Interviewer: A loop phenylalanine on the cobalamin biosynthesis protein CbiX, from Pseudomonadota, lies against the second and third helices of a 73-residue minibinder.

The CbiX target is: MSSTQKKAVVLFGHGARDPQWAEPMKRLQSILIGQLPNVQVELAFLELMAPSLPDTVDCMAQGGVTHIQVVPIFFGRGGHLKNDFPVIMAELKARHPGLNIEATSAVGQWDAVWQAIANEIVQQV

The starting binder is: SEPDRIEESIFELFLRVQAKDKRSNYTIVFLLAFSAVNEFADAEEEDERAEQRANLEFMLGFFNQVFRNALAQ

Structure prediction before any mutation:
Amino acid sequence: MSSTQKKAVVLFGHGARDPQWAEPMKRLQSILIGQLPNVQVELAFLELMAPSLPDTVDCMAQGGVTHIQVVPIFFGRGGHLKNDFPVIMAELKARHPGLNIEATSAVGQWDAVWQAIANEIVQQV
Amino acid sequence: SEPDRIEESIFELFLRVQAKDKRSNYTIVFLLAFSAVNEFADAEEEDERAEQRANLEFMLGFFNQVFRNALAQ
Repeated sequence: MSSTQKKAVVLFGHGARDPQWAEPMKRLQSILIGQLPNVQVELAFLELMAPSLPDTVDCMAQGGVTHIQVVPIFFGRGGHLKNDFPVIMAELKARHPGLNIEATSAVGQWDAVWQAIANEIVQQV
Repeated sequence: SEPDRIEESIFELFLRVQAKDKRSNYTIVFLLAFSAVNEFADAEEEDERAEQRANLEFMLGFFNQVFRNALAQ
């Protein structure tokens, strides 16, 4: 199919009224950029802040991105993430049929995240 | 509102810890706590709100334990 892949990760968070609260998300972005030098790493927000997830995906697709992994930076599977996110993803896949777009589960559901936190706590004992 | 006050409180504590120790696990713990507050604030139905309150209480307890211990070291 394509011999050239342009990959991106979208760190997807809730958003906040005060934009300084995006700073922890930007810290995570910076870490990933350092670890994934050939992957575009972008932020997107569900509410209250730009850009939205659809706008981010549309923009990246226009820029030639072919593969997107959406990583929801959420604790659980609350109402919006449980009910709205699958619909948003389905619409984006339909709107961009040549785009490979996938999502992980919410990071708060990852055993590996909790194990990494626990390992740091153990180091302080 | 209650969610707004909680968000301000956890962000202030996070910034104090970041000034002292920039380990990446503190960033993710903060982001999860922040998400739990907003998932609770966004809950519209009574059953969902009760579930999200339980999630919030768990996450705030965990957040406070981690971050207050980090400041007290």

How are its variants judged?

Designer: Every structure and every effect on binding is computed, not measured. Each variant is compared with the baseline, the best design so far.

Interviewer: What comes of changing glutamate 7 to arginine, in the binder's first helix?

Designer: Predicted affinity rises, and this becomes the baseline. Both side chains rest against target Trp21. Arginine comes near the like charge of target Arg17, and binder Glu39 loses its hydrogen bonds to the target backbone, so the contacts don't explain the gain.

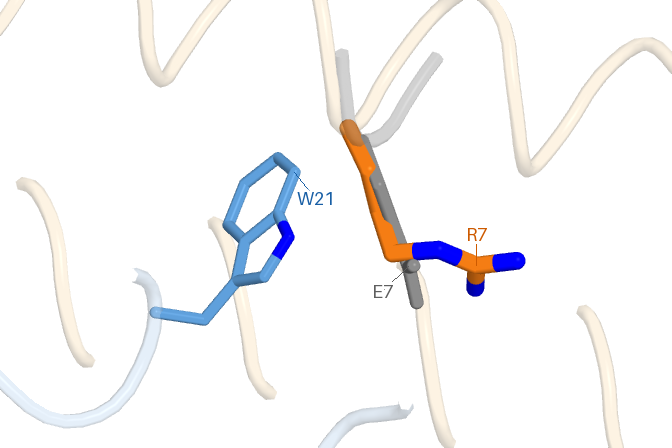
Glutamate 7 to arginine beside target Trp21, with the old side chain gray, the new one orange and the target blue. Dashes in these pictures mark polar contacts in a single prediction; the description keeps to bonds found in a majority of the models.

Interviewer: And phenylalanine 11 to alanine, a turn along?

Designer: Predicted affinity falls. The ring covers target Gln20, Trp21 and Pro24, whereas alanine reaches only Trp21, which also loses touch with binder Arg7. The smaller side chain probably buries too little surface, and phenylalanine stays.

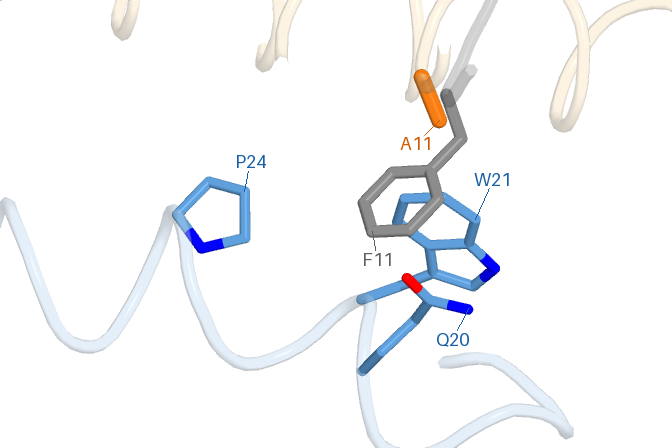
Phenylalanine 11 to alanine, with target Gln20, Trp21 and Pro24.

Interviewer: In the second helix, what about serine 35 to valine?

Designer: Predicted affinity is far lower. Serine fits against target Phe74 and Phe75 and hydrogen-bonds to the Phe75 backbone. Valine gives no reliable model of the complex; its extra bulk or missing hydroxyl could be responsible.

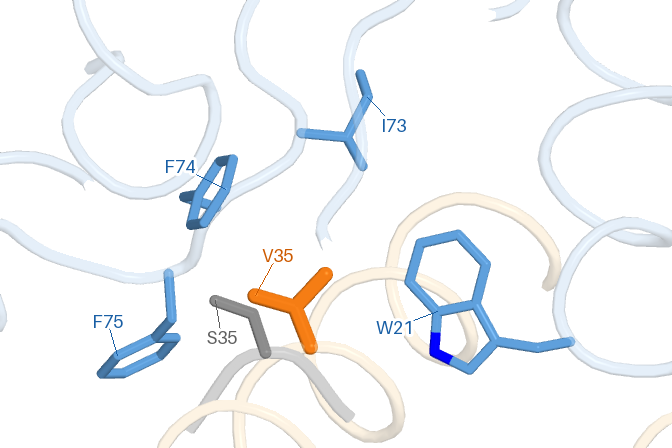
Serine 35 to valine, with target Trp21, Ile73, Phe74 and Phe75.

Interviewer: Next door, alanine 36 to tyrosine?

Designer: Predicted affinity falls sharply. Alanine's methyl group touches target Phe75, and with tyrosine the binder cannot be placed with confidence. There may be no room for a ring.

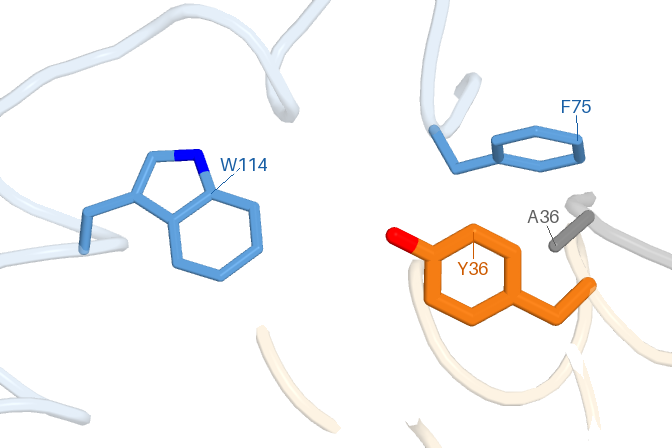
Alanine 36 to tyrosine, with target Phe75 and Trp114.

Interviewer: How does alanine 36 to valine compare with the baseline?

Designer: It has lower predicted affinity, so alanine stays. Valine still meets target Phe75, but binder Ser35 no longer packs against that residue. Even modest added bulk seems to disturb the neighboring fit.

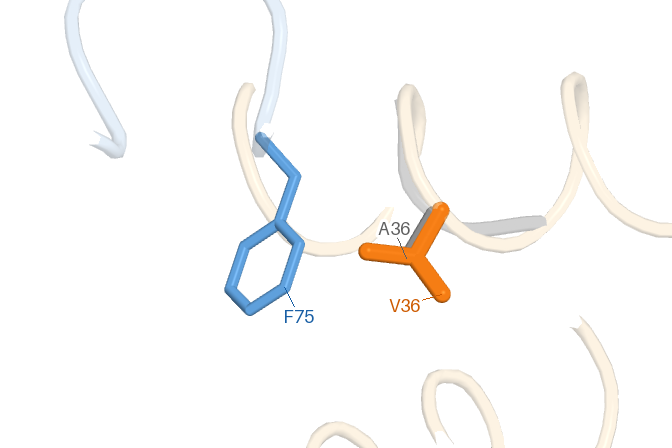
Alanine 36 to valine, beside target Phe75.

Interviewer: What does phenylalanine 30 to lysine do?

Designer: There is a large fall in predicted affinity. The ring lies against target Trp21 and Pro24, while the lysine variant has no dependable bound arrangement. A flexible, charged chain is probably a poor partner for those nonpolar rings.

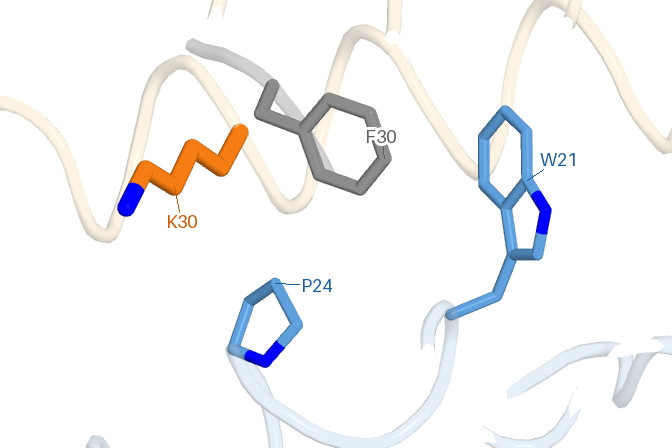
Phenylalanine 30 to lysine, with target Trp21 and Pro24.

Interviewer: And serine 35 to threonine?

Designer: Predicted affinity is much lower, and the complex is too uncertain to read contacts from. Threonine keeps a hydroxyl that could, like serine's, bond to the backbone of target Phe75. But it branches close to its own backbone, as valine does, which suggests that crowding hurts both.

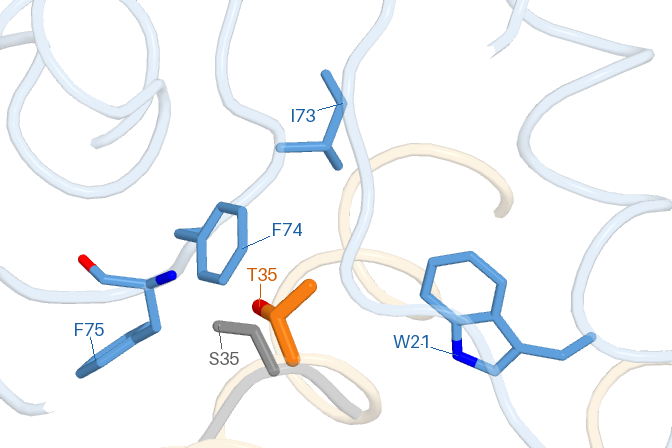
Serine 35 to threonine, with target Trp21, Ile73, Phe74 and Phe75.

Interviewer: In the third helix, what follows from glutamate 48 to leucine?

Designer: Predicted affinity falls steeply. Glutamate hydrogen-bonds to the backbone of target Gly79, which leucine's side chain cannot do. That loss may matter, but without a trustworthy structure the cause stays open. The baseline still carries only the Arg7 replacement.

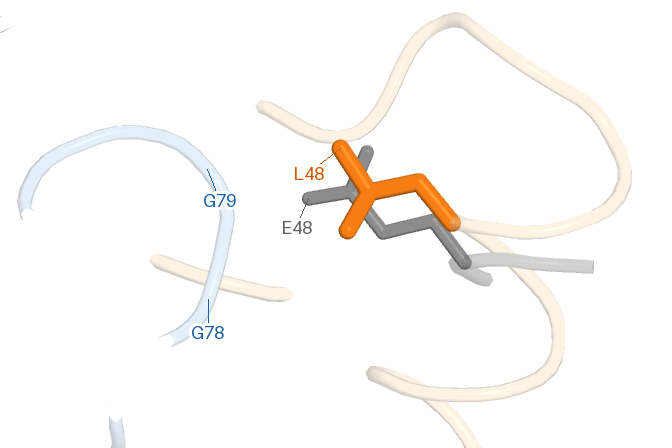
Glutamate 48 to leucine, near target Gly78 and Gly79.

Interviewer: What about asparagine 25 to isoleucine, early in the second helix?

Designer: Predicted affinity is higher, and isoleucine joins the baseline. Asparagine only grazes target Ala116 and Glu120, while isoleucine settles against Ile117 and Glu120, plausibly giving that helix a better nonpolar partner. Hydrogen bonds also return from binder Thr27 to target Arg27, and from binder Glu39 to the backbone of target Phe75 and Gly76.

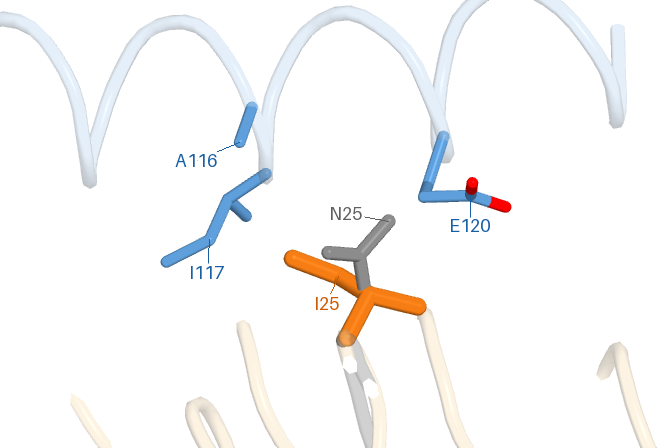
Asparagine 25 to isoleucine, with target Ala116, Ile117 and Glu120.

Interviewer: Farther along that binder helix, asparagine 38 to histidine?

Designer: Predicted affinity falls, so asparagine is kept. Both touch target His14, and histidine adds a hydrogen bond to the backbone of target Gly15, while binder Asn69 reaches target Gln124. However, binder Thr27 loses its bond to target Arg27, and binder Glu39 leaves target Phe74. Those losses may outweigh the gains.

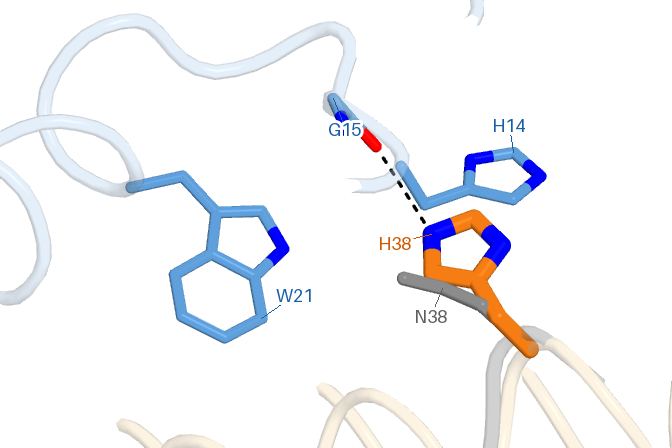
Asparagine 38 to histidine, with target His14, Gly15 and Trp21.

Interviewer: How does phenylalanine 62 to isoleucine fare, in the third helix?

Designer: Predicted affinity rises greatly, making this the baseline. Phenylalanine touches target Trp114 and Ile121, but isoleucine keeps only Trp114, so local contacts don't account for it. Elsewhere, binder Ile28 gains target Leu28 and binder Asn69 gains target Gln124, though binder Glu39 loses its bonds to the target backbone. Perhaps the smaller side chain lets the helices seat better.

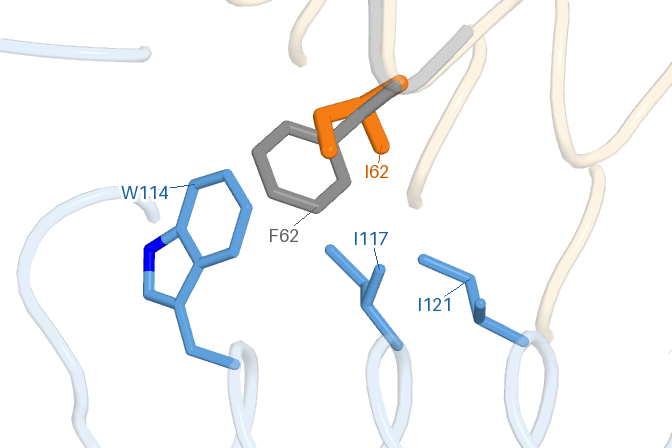
Phenylalanine 62 to isoleucine, with target Trp114, Ile117 and Ile121.

Interviewer: And leucine 31 to phenylalanine, in the middle of the second helix?

Designer: That variant is lower in predicted affinity. Leucine nestles among target Pro24, Met25, Leu28 and Ile73; phenylalanine trades Leu28 for Trp21. Its neighbors gain some contacts, but binder Arg7, Phe11 and Ile28 lose target Trp21, Pro24 and Leu28, respectively. The ring appears to shift the surrounding fit.

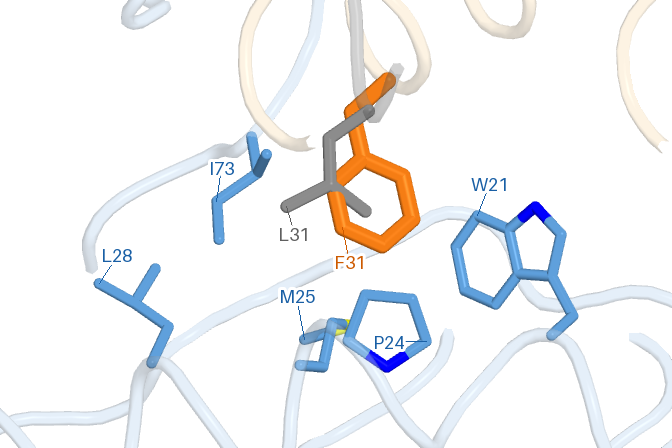
Leucine 31 to phenylalanine, with target Trp21, Pro24, Met25, Leu28 and Ile73.

Interviewer: What happens with isoleucine 25 to tyrosine?

Designer: Predicted affinity falls, and isoleucine stays. In this baseline it touches target Ala116, Ile117 and Glu120. Tyrosine gives up Ala116, and binder Leu31 loses target Leu28, so a compact hydrophobic group seems the better match.

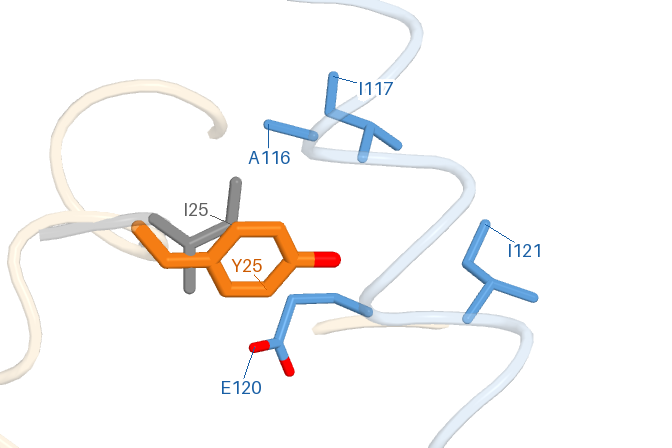
Isoleucine 25 to tyrosine, with target Ala116, Ile117, Glu120 and Ile121.

Interviewer: Back in the first helix, arginine 7 to phenylalanine?

Designer: Predicted affinity is essentially unchanged, and arginine remains. Either side chain lies against target Trp21. Positive charge therefore looks unnecessary, and the earlier gain may have come from removing glutamate.

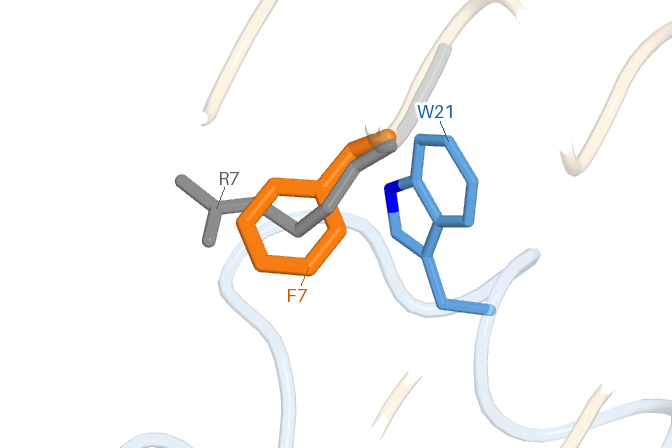
Arginine 7 to phenylalanine, beside target Trp21.

Interviewer: In the second helix, leucine 32 to lysine?

Designer: Predicted affinity is far lower. Leucine sits against target Val107 and Gly108, and no convincing complex emerges with lysine. Burying a charge in this nonpolar spot is likely to be costly.

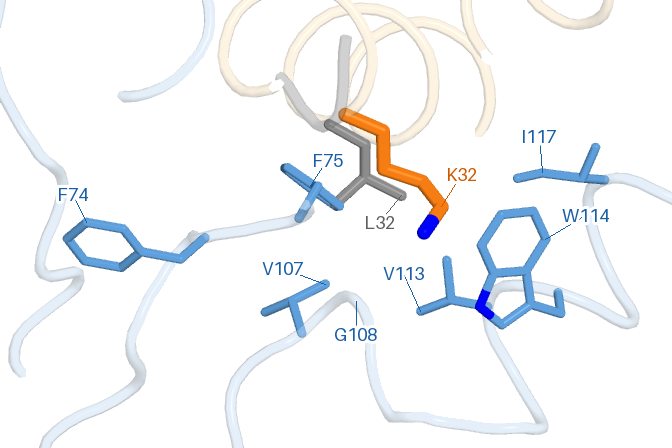
Leucine 32 to lysine, with target residues including Phe75, Val107, Gly108 and Trp114.

Interviewer: And leucine 31 to alanine?

Designer: Here predicted affinity falls. Of leucine's target partners, Pro24, Met25, Leu28 and Ile73, alanine merely brushes Ile73, probably leaving a gap. Since phenylalanine also does worse, leucine seems to offer a suitable size and shape.

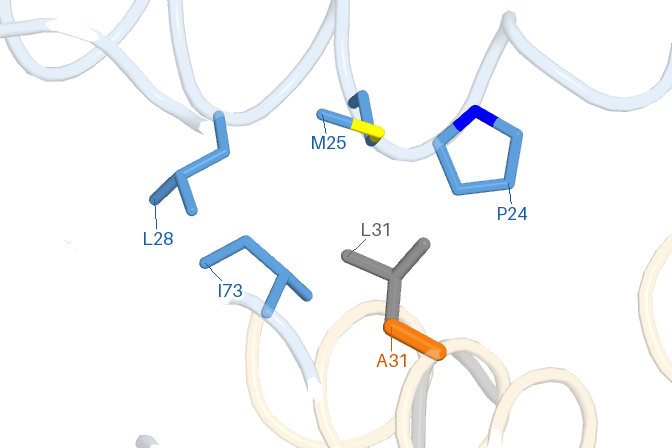
Leucine 31 to alanine, with target Pro24, Met25, Leu28 and Ile73.

Interviewer: Which design ranks highest overall?

Designer: The one combining glutamate 7 to arginine, asparagine 25 to isoleucine and phenylalanine 62 to isoleucine. Its predicted affinity is far higher than the starting binder's, and its interface is modelled with confidence.

Its sequence is: SEPDRIRESIFELFLRVQAKDKRSIYTIVFLLAFSAVNEFADAEEEDERAEQRANLEFMLGIFNQVFRNALAQ

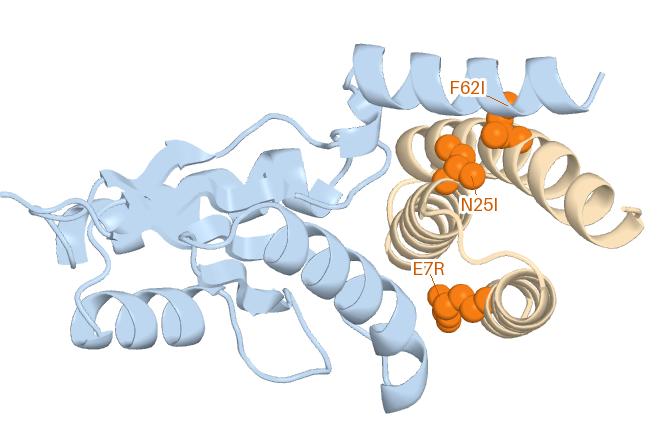
The whole final complex, with the target pale blue, the binder pale orange and the side chains that differ from the start as orange spheres.

Interviewer: So what does this target want from a binder?

Designer: The predictions favor a closely fitted second helix at the center of the interface. It carries hydrophobic side chains: isoleucine at 25 against target Ala116, Ile117 and Glu120, phenylalanine at 30 on target Pro24, and leucines at 31 and 32. Where it passes target Phe75, small residues do best, with serine at 35 bonding to the target backbone and alanine at 36.

On the flanks, they favor phenylalanine at 11, arginine or phenylalanine at 7 beside target Trp21, and isoleucine over phenylalanine at 62 beside target Trp114. Glutamate is preferred to leucine at 48, although its hydrogen bond is absent from the final model.

They argue against lysine at 30 or 32, added bulk at 35 or 36, aromatic rings at 25 or 31, histidine at 38, and trimming 11 or 31 to alanine.